The site on hypoxic response protein 1, an archaeal protein, posed a problem of mixed chemistry. Its helices presented leucine, isoleucine and methionine among arginines and glutamates, so a binder had to cover a greasy surface without stranding the charges around it. All structures and binding outcomes here came from computation, not measurement.

Target sequence: MSGGLARLVKDVMTREVLAVSPSTSVYRTAILMAERGVGSCVILSDEKLVGIVTERDFVRRVLAKGLPPRRTRVEKIMTSPVTVIGENATLEEAIEVMADQNVKRLVVVGDSGVTGIISVSDLIKVMGKTEADLSRLPRIFLARETER

Starting binder sequence: EEEEAEEAVEEFFEELEEAPGEDPVEVAEEYYERIESSGAAESLRRRVARFILLLAVLIDLYFDDD

Backbone model:
Amino acid sequence: MSGGLARLVKDVMTREVLAVSPSTSVYRTAILMAERGVGSCVILSDEKLVGIVTERDFVRRVLAKGLPPRRTRVEKIMTSPVTVIGENATLEEAIEVMADQNVKRLVVVGDSGVTGIISVSDLIKVMGKTEADLSRLPRIFLARETER
Amino acid sequence: EEEEAEEAVEEFFEELEEAPGEDPVEVAEEYYERIESSGAAESLRRRVARFILLLAVLIDLYFDDD
Repeated sequence: MSGGLARLVKDVMTREVLAVSPSTSVYRTAILMAERGVGSCVILSDEKLVGIVTERDFVRRVLAKGLPPRRTRVEKIMTSPVTVIGENATLEEAIEVMADQNVKRLVVVGDSGVTGIISVSDLIKVMGKTEADLSRLPRIFLARETER
Repeated sequence: EEEEAEEAVEEFFEELEEAPGEDPVEVAEEYYERIESSGAAESLRRRVARFILLLAVLIDLYFDDD
């Protein structure tokens, strides 16, 4: 059970990381994300991590604001700075960083730069598949959210 | 060993059901604190309680609409 919290971020992270330059349009970025089937994309400037965007950002910061996707650079709407975690951190450390910084994703970094992304949803899936049946817990949260 | 984990999970869910208006994160936190303060020699039950708390925190973050 709790041995899973001693597992390392690199053991559960998503290794497929889409990266674009800061000057890439929101339109082109969205197309690349759709083609790769990813919900987030990092922004690298001269191989340095400078930002992250998510599908939700496109809704909230582009479409809802009436910005033209083809003429809006992703750097204009990205989240910066990016919250990161080392690939050798434990899952407990990752959860604590997510909660402390109120973020749903961490960009994972290793010796050669960005090595992955770890998300709240990925962690819930991994932790929910324990020998003890905790799969009920997300449903209880949902039920109380809709009633209150 | 596996029985202890299942017992801890069921104990937590019983407390959660007895507190239907409470935030599940708060229930998980109180459960963990009670296990910690009990001085129980059973490290497995403590680890399960911690695991439950961290999972509750994750799910709460998942539903956070920021």

The 66-residue minibinder laid its third helix across the target's Ile95, Val120, Ile124 and Met127. Its first helix met the target's Arg136 and Ile140, and its acidic tail reached the target's Arg56, Arg60 and Lys104. This design was the first running best.

## Mutant 1

In silico, Arg47→Asp + Ala56→Glu lowered affinity for the target. In the binder's third helix, Arg47 had rested on target Ser2, while Ala56 had no steady partner. The added negative charge may have been unwelcome, but the model found no reliable pose to show why.

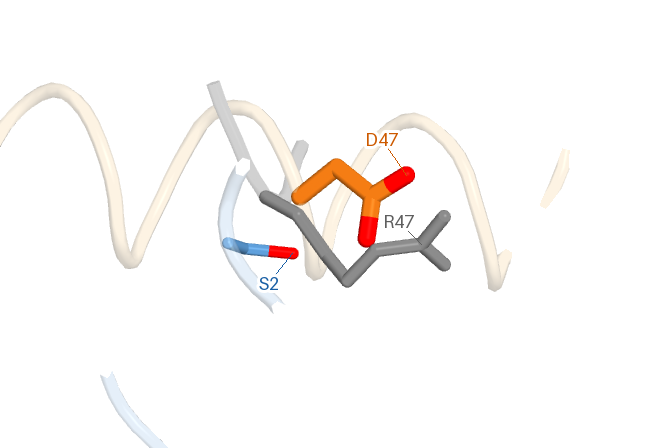
Binder Arg47→Asp near target Ser2, overlaid on the earlier pose, with the old side chain gray, the new one orange and target residues blue. Each close-up shows one of several predicted models, with close polar atoms joined by dashes; the discussion ignores those that don't recur across predictions.

## Mutant 2

For Glu17→Leu + Arg47→Val + Phe63→Tyr, predicted binding moved downward. Leucine could not keep binder Glu17's salt bridge to target Arg136, and tyrosine added a hydroxyl to a ring that had lain against target Phe141 and Glu145. The pose was too uncertain to apportion blame.

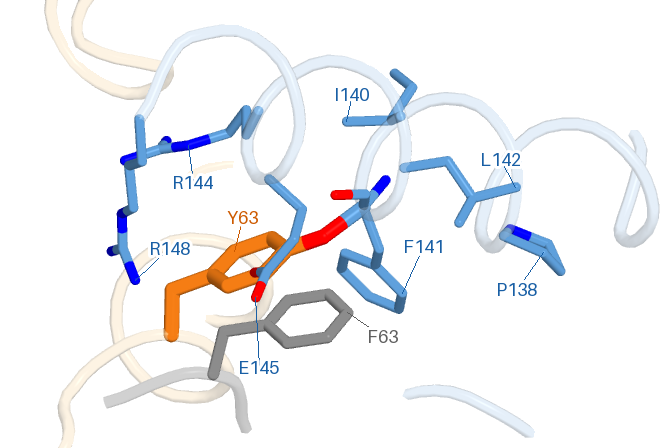
Binder Phe63→Tyr among target Ile140, Phe141, Arg144 and Glu145.

## Mutant 3

Phe13→Leu + Ile59→Glu seemed to leave predicted affinity lower. Binder Phe13 had covered target Leu134, Arg136 and Ile140, and binder Ile59 had met target Phe141. A smaller side chain and a charge plausibly suited these greasy contacts less well, though no dependable pose emerged.

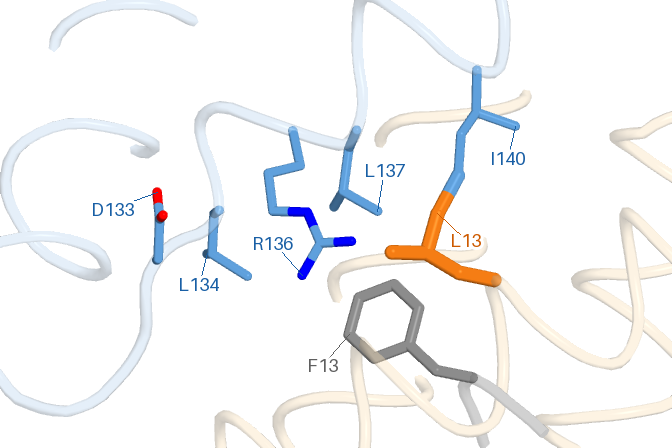
Binder Phe13→Leu beside target Leu134, Arg136 and Ile140.

## Mutant 4

As far as modelled binding went, Phe13→Tyr + Leu55→Met + Leu58→Tyr was detrimental. Binder Leu58 had nestled among target Ile95, Val120, Leu123, Ile124 and Met127, where a bulky, polar-tipped ring might not fit. With simultaneous changes and an unresolved pose, that remained a guess.

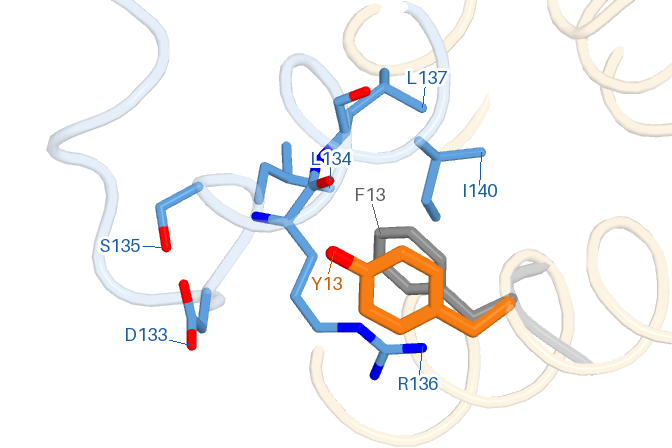
Binder Phe13→Tyr overlaid on the earlier pose, near target Leu134, Arg136 and Ile140.

## Mutant 5

According to the structural model, Ala8→Leu + Leu55→Phe left binding about the same. Binder position 8 stayed clear of the target. The ring at 55 kept target Met127 and exchanged Leu134 for Ile124 and Leu137, while binder Phe13 and Phe51 also lost target Leu134. Gains and losses apparently balanced, and the starting design stayed.

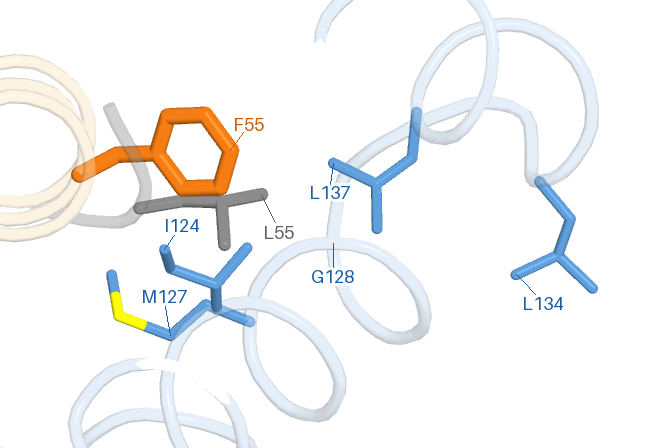
Binder Leu55→Phe with target Ile124, Met127, Leu134 and Leu137.

## Mutant 6

In silico, Ile52→Phe reduced affinity. Binder Ile52 had made no steady target contact, and the mutant could not be placed with confidence. The ring may have disturbed the binder's own packing, but the contacts offered no explanation.

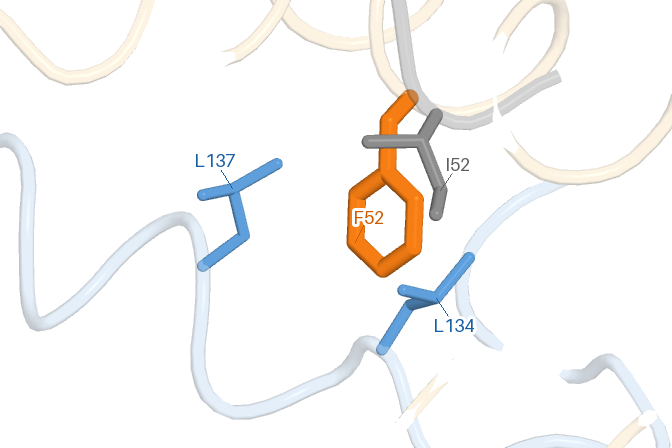
Binder Ile52→Phe overlaid on the earlier pose, near target Leu134 and Leu137.

## Mutant 7

With Val57→Ile + Asp64→Ser + Asp66→Asn, predicted binding went up. Binder Ile57 still lay against target Ile95, and Ser64 retained the backbone hydrogen bond to target Lys104. At the binder's tip, Asn66 gave up a backbone hydrogen bond to target Arg60 and bonded to both the backbone and side chain of target Asn102. An amide can donate as well as accept hydrogen bonds, which may have suited that loop. All three changes entered the running best, their separate contributions unknown.

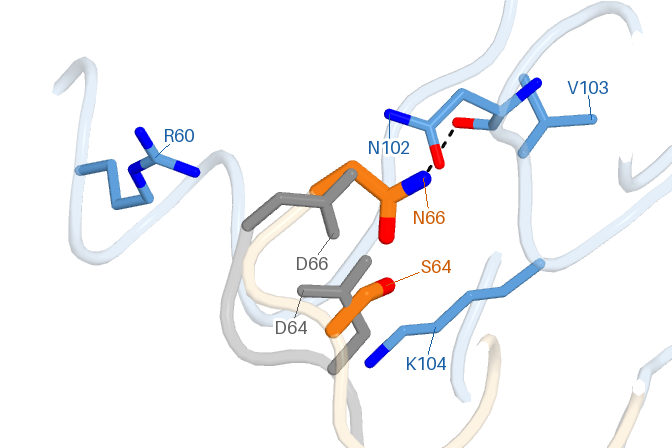
Binder Asp66→Asn + Asp64→Ser with target Arg60, Asn102 and Lys104.

## Mutant 8

It would seem that Leu54→Tyr left modelled affinity higher. Leucine, in the binder's third helix, had touched target Leu5, Glu92 and Ile95. Tyrosine kept those partners, reached target Glu96 and hydrogen-bonded to both glutamates. A greasy ring with a polar tip probably matched this boundary between hydrophobic and acidic surface. The change was carried forward.

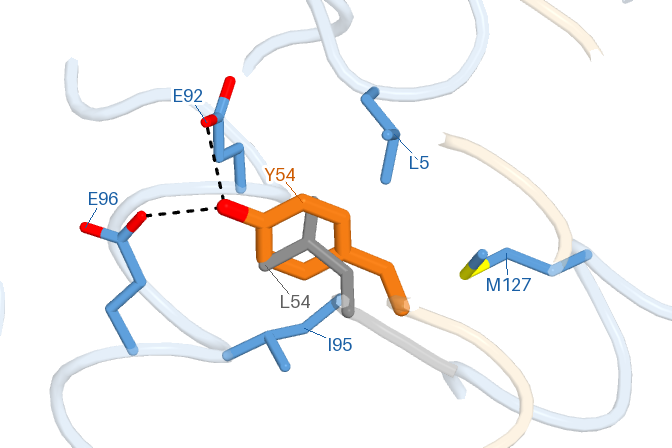
Binder Leu54→Tyr with target Leu5, Glu92, Ile95 and Glu96.

## Mutant 9

For predicted binding, Leu55→Phe + Ile59→Val was strongly detrimental. Binder position 55 traded target Met127, Leu134 and Leu137 for Ile140 alone. The shorter Val59 kept target Phe141 but lost Leu137 and Pro138, and the binder's first loop lost backbone hydrogen bonds to target Arg144. Since Phe55 had been tolerated in mutant 5, suspicion fell on valine or the pairing.

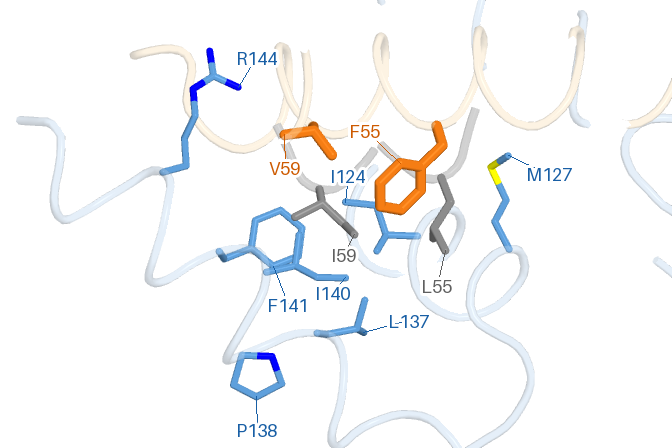
Binder Leu55→Phe + Ile59→Val near target Met127, Leu137, Ile140 and Phe141.

## Mutant 10

According to the model, Leu55→Phe + Asp60→Lys increased binding. With binder Ile59 intact, Phe55 sat against target Ile124, Met127 and Leu137. Binder Asp60 had lain against target Phe141, whereas lysine had no steady partner. Withdrawing a carboxylate from that ring may have helped, since similar Phe55 contacts had brought no gain in mutant 5. Both changes joined the running best.

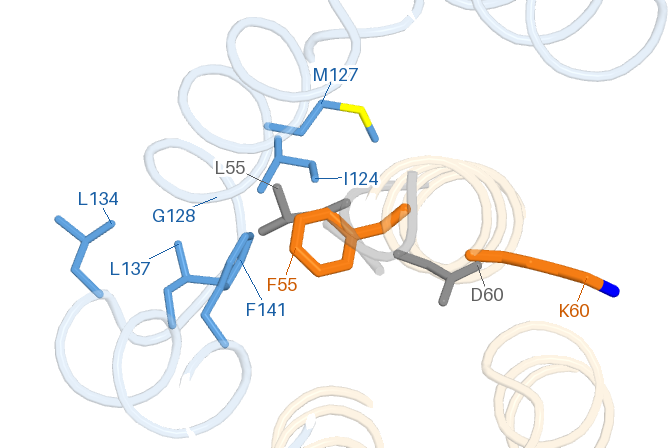
Binder Leu55→Phe + Asp60→Lys with target Ile124, Met127, Leu137 and Phe141.

## Mutant 11

In silico, Gly21→Trp + Glu22→Pro + Phe51→Leu cut affinity sharply. Trp21 only grazed the target, and the binder's Pro22 and Ala19 no longer made backbone hydrogen bonds to target Arg144. Binder Leu51 kept target Met127 and Glu131 and added Leu5. Replacing a flexible glycine and introducing proline may have distorted the loop, though the lost ring could also have mattered.

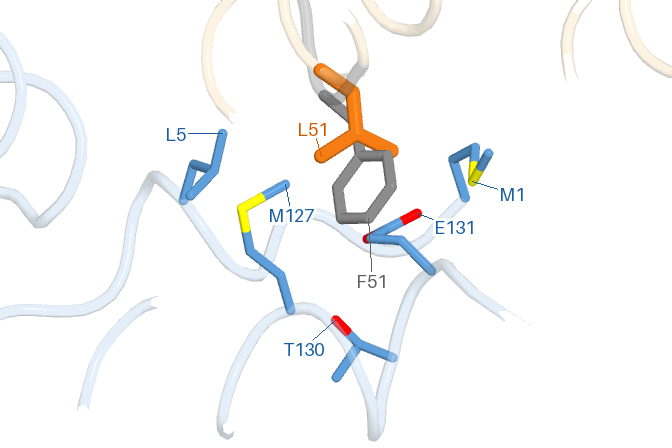
Binder Phe51→Leu beside target Leu5, Met127 and Glu131.

## Mutant 12

For Val9→Leu + Glu30→Arg, the predicted direction of binding was upward. Valine, in the binder's first helix, had only brushed target Glu131. In a shifted pose, leucine settled against target Leu137, Ile140 and Phe141. Binder Ala5 gained target Leu137, and binder Glu6 gained target Ile140 and a salt bridge to Arg136, while binder Phe13 and Leu16 left target Ile140. Leucine's longer reach seemed the likelier cause, although Arg30, without steady target contact, could have acted indirectly. Both changes were kept.

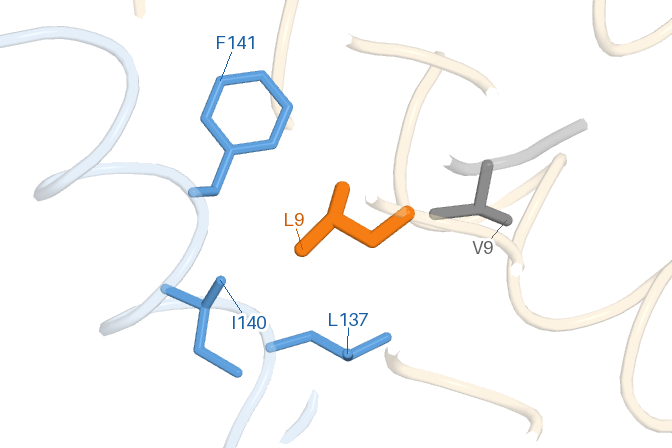
Binder Val9→Leu with target Leu137, Ile140 and Phe141, the old binder overlaid on the new pose.

## Mutant 13

Leu44→Val + Ala56→Gly appeared to leave predicted affinity much lower. Binder Leu44 had skimmed target Asp133 and Leu134, and binder Ala56 target Phe141; neither replacement held a contact. The pose moved, separating binder Ala5 and Glu6 from their partners. Valine and glycine favor helices less than the residues they replaced, so the third helix may have been weakened.

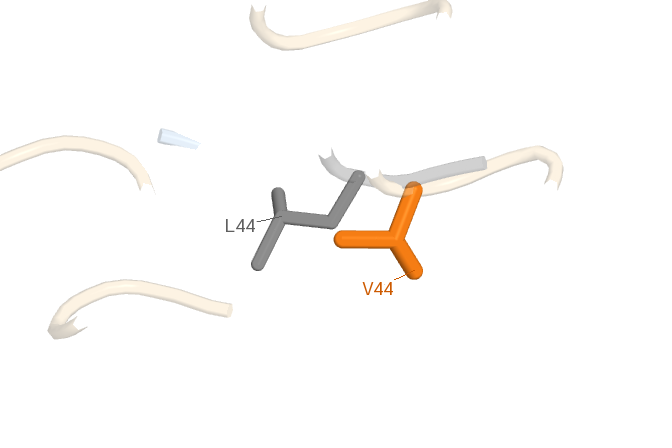
Binder Leu44→Val, the old binder overlaid on the new pose, with no target residue close enough to draw.

## Mutant 14

As far as computed binding went, Tyr54→Leu + Phe55→Leu was highly detrimental. Restoring leucine at binder position 54 removed the hydrogen bond to target Glu96. At 55, leucine kept target Pro138 and Phe141 and gained Leu137, but lost Ile124, Met127 and Leu142. The first loss agreed with mutant 8, and the second suggested that the larger ring bridged the two target helices better.

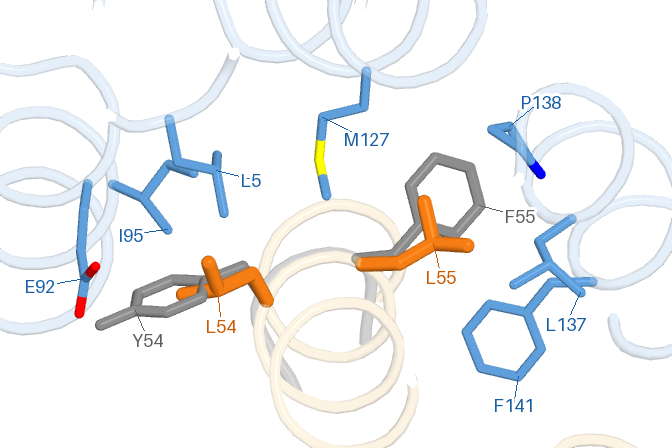
Binder Phe55→Leu + Tyr54→Leu with target Glu92, Ile95, Met127 and Phe141.

## Mutant 15

According to the structural model, Glu6→Arg + Arg47→Glu + Phe63→Leu greatly decreased binding. The charge reversals broke salt bridges from binder Glu6 to target Arg136 and from binder Arg47 to target Glu131 and Asp133. In the displaced pose, Arg6 paired with target Asp133, Glu47 met target Ser2, and Leu63 found target Ile140 and Arg144. These apparently did not compensate, and binder Leu9 also left target Leu137 and Ile140.

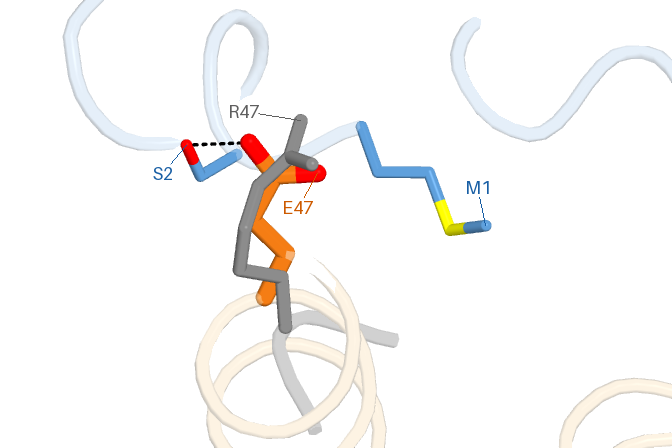
Binder Arg47→Glu near target Met1 and Ser2, the old binder overlaid on the new pose.

## Mutant 16

In silico, Ala49→Ser + Phe63→Leu lowered affinity. Neither original binder residue had a steady target partner, and only Leu63 acquired one, target Arg144. Yet the pose shifted, and binder Ala5 and Glu6 lost their contacts. The local contacts did not explain that movement.

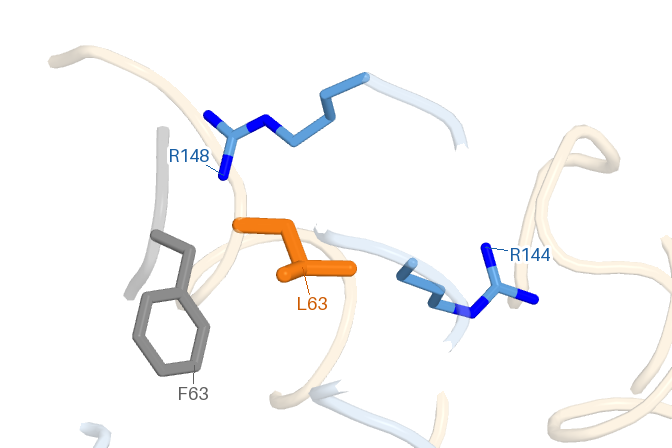
Binder Phe63→Leu near target Arg144 and Arg148, the old binder overlaid on the new pose.

## Mutant 17

With Glu10→Asp + Phe51→Tyr, predicted binding went down. Binder Glu10 had formed a salt bridge with target Arg144; in the altered pose, the shorter aspartate sat near the like-charged target Asp133. Binder Tyr51 hydrogen-bonded to target Thr130 and the Met127 backbone but left Gly128, Leu137 and Pro138. The new polar bonds evidently did not repay the lost packing and charge pairing.

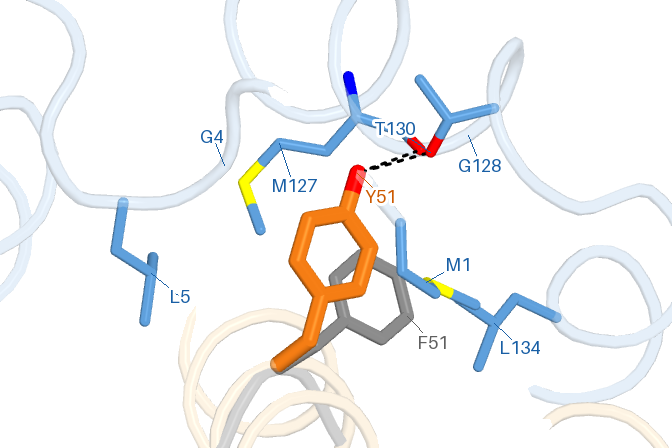
Binder Phe51→Tyr near target Met127, Thr130 and Leu134, the old binder overlaid on the new pose.

## Mutant 18

It would seem that Glu6→Arg + Phe63→Leu left modelled affinity far lower. Binder Arg6 lost target Arg136 and Ile140 and merely grazed Leu134, while Leu63 held no contact. The pose shifted, pulling binder Leu9 off target Leu137 and Ile140. Mutant 15's large loss therefore did not require Arg47→Glu. Mutant 16 had carried Leu63 with a smaller loss, which pointed toward the charge reversal at position 6.

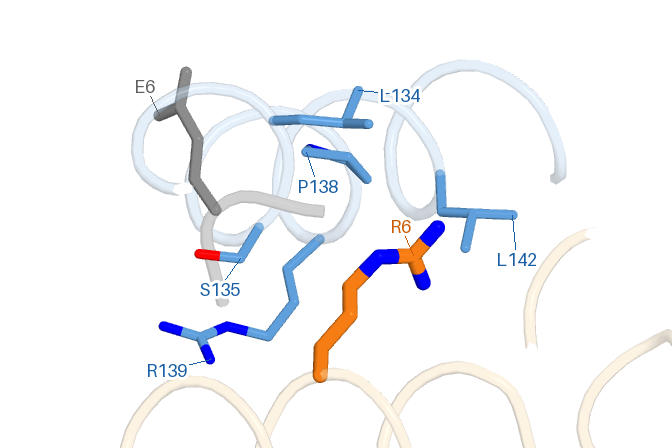
Binder Glu6→Arg near target Leu134, Pro138 and Arg139, the old binder overlaid on the new pose.

## What the target favored

Mutant 12 was the overall best, with a confidently modelled interface and far better predicted binding than the start. It carried Val9→Leu + Glu30→Arg + Leu54→Tyr + Leu55→Phe + Val57→Ile + Asp60→Lys + Asp64→Ser + Asp66→Asn.

Final binder sequence: EEEEAEEALEEFFEELEEAPGEDPVEVAERYYERIESSGAAESLRRRVARFILYFAILIKLYFSDN

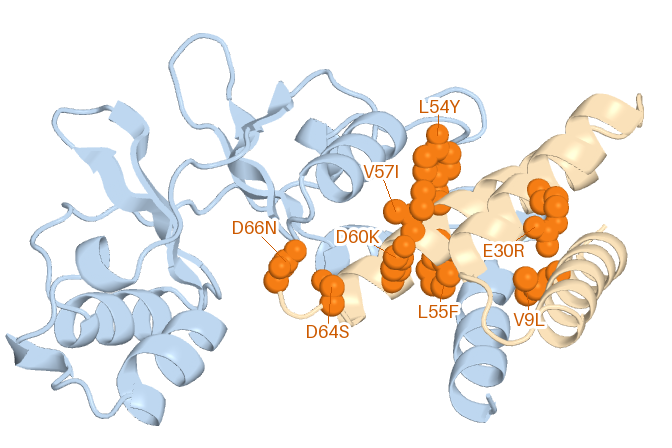
The final complex, with the target pale blue, the binder pale orange and side chains that differ from the start as orange spheres.

The predictions favored a hydrophobic center on the binder's third helix: Phe51, Phe55, Leu58, Ile59 and Leu61, covering the target from Ile95 and Val120 to Pro138 and Leu142. Binder Leu9 extended this cover to target Leu137, Ile140 and Phe141. Tyrosine at binder position 54, the only gain traced to a single change, suited the edge beside target Glu96.

Around that center, the predictions favored matched polar groups: binder Glu6 and Glu10 facing target Arg136 and Arg144, binder Arg47 facing target Glu131 and Asp133, and binder Asn66 meeting target Asn102. They argued against reversing the charge at binder position 6, shrinking the side chains at 54, 55 or 59, adding bulk at 52, and putting glycine in the third helix or proline in the first loop. Apart from positions 52 and 54, those cautions rested on combined changes.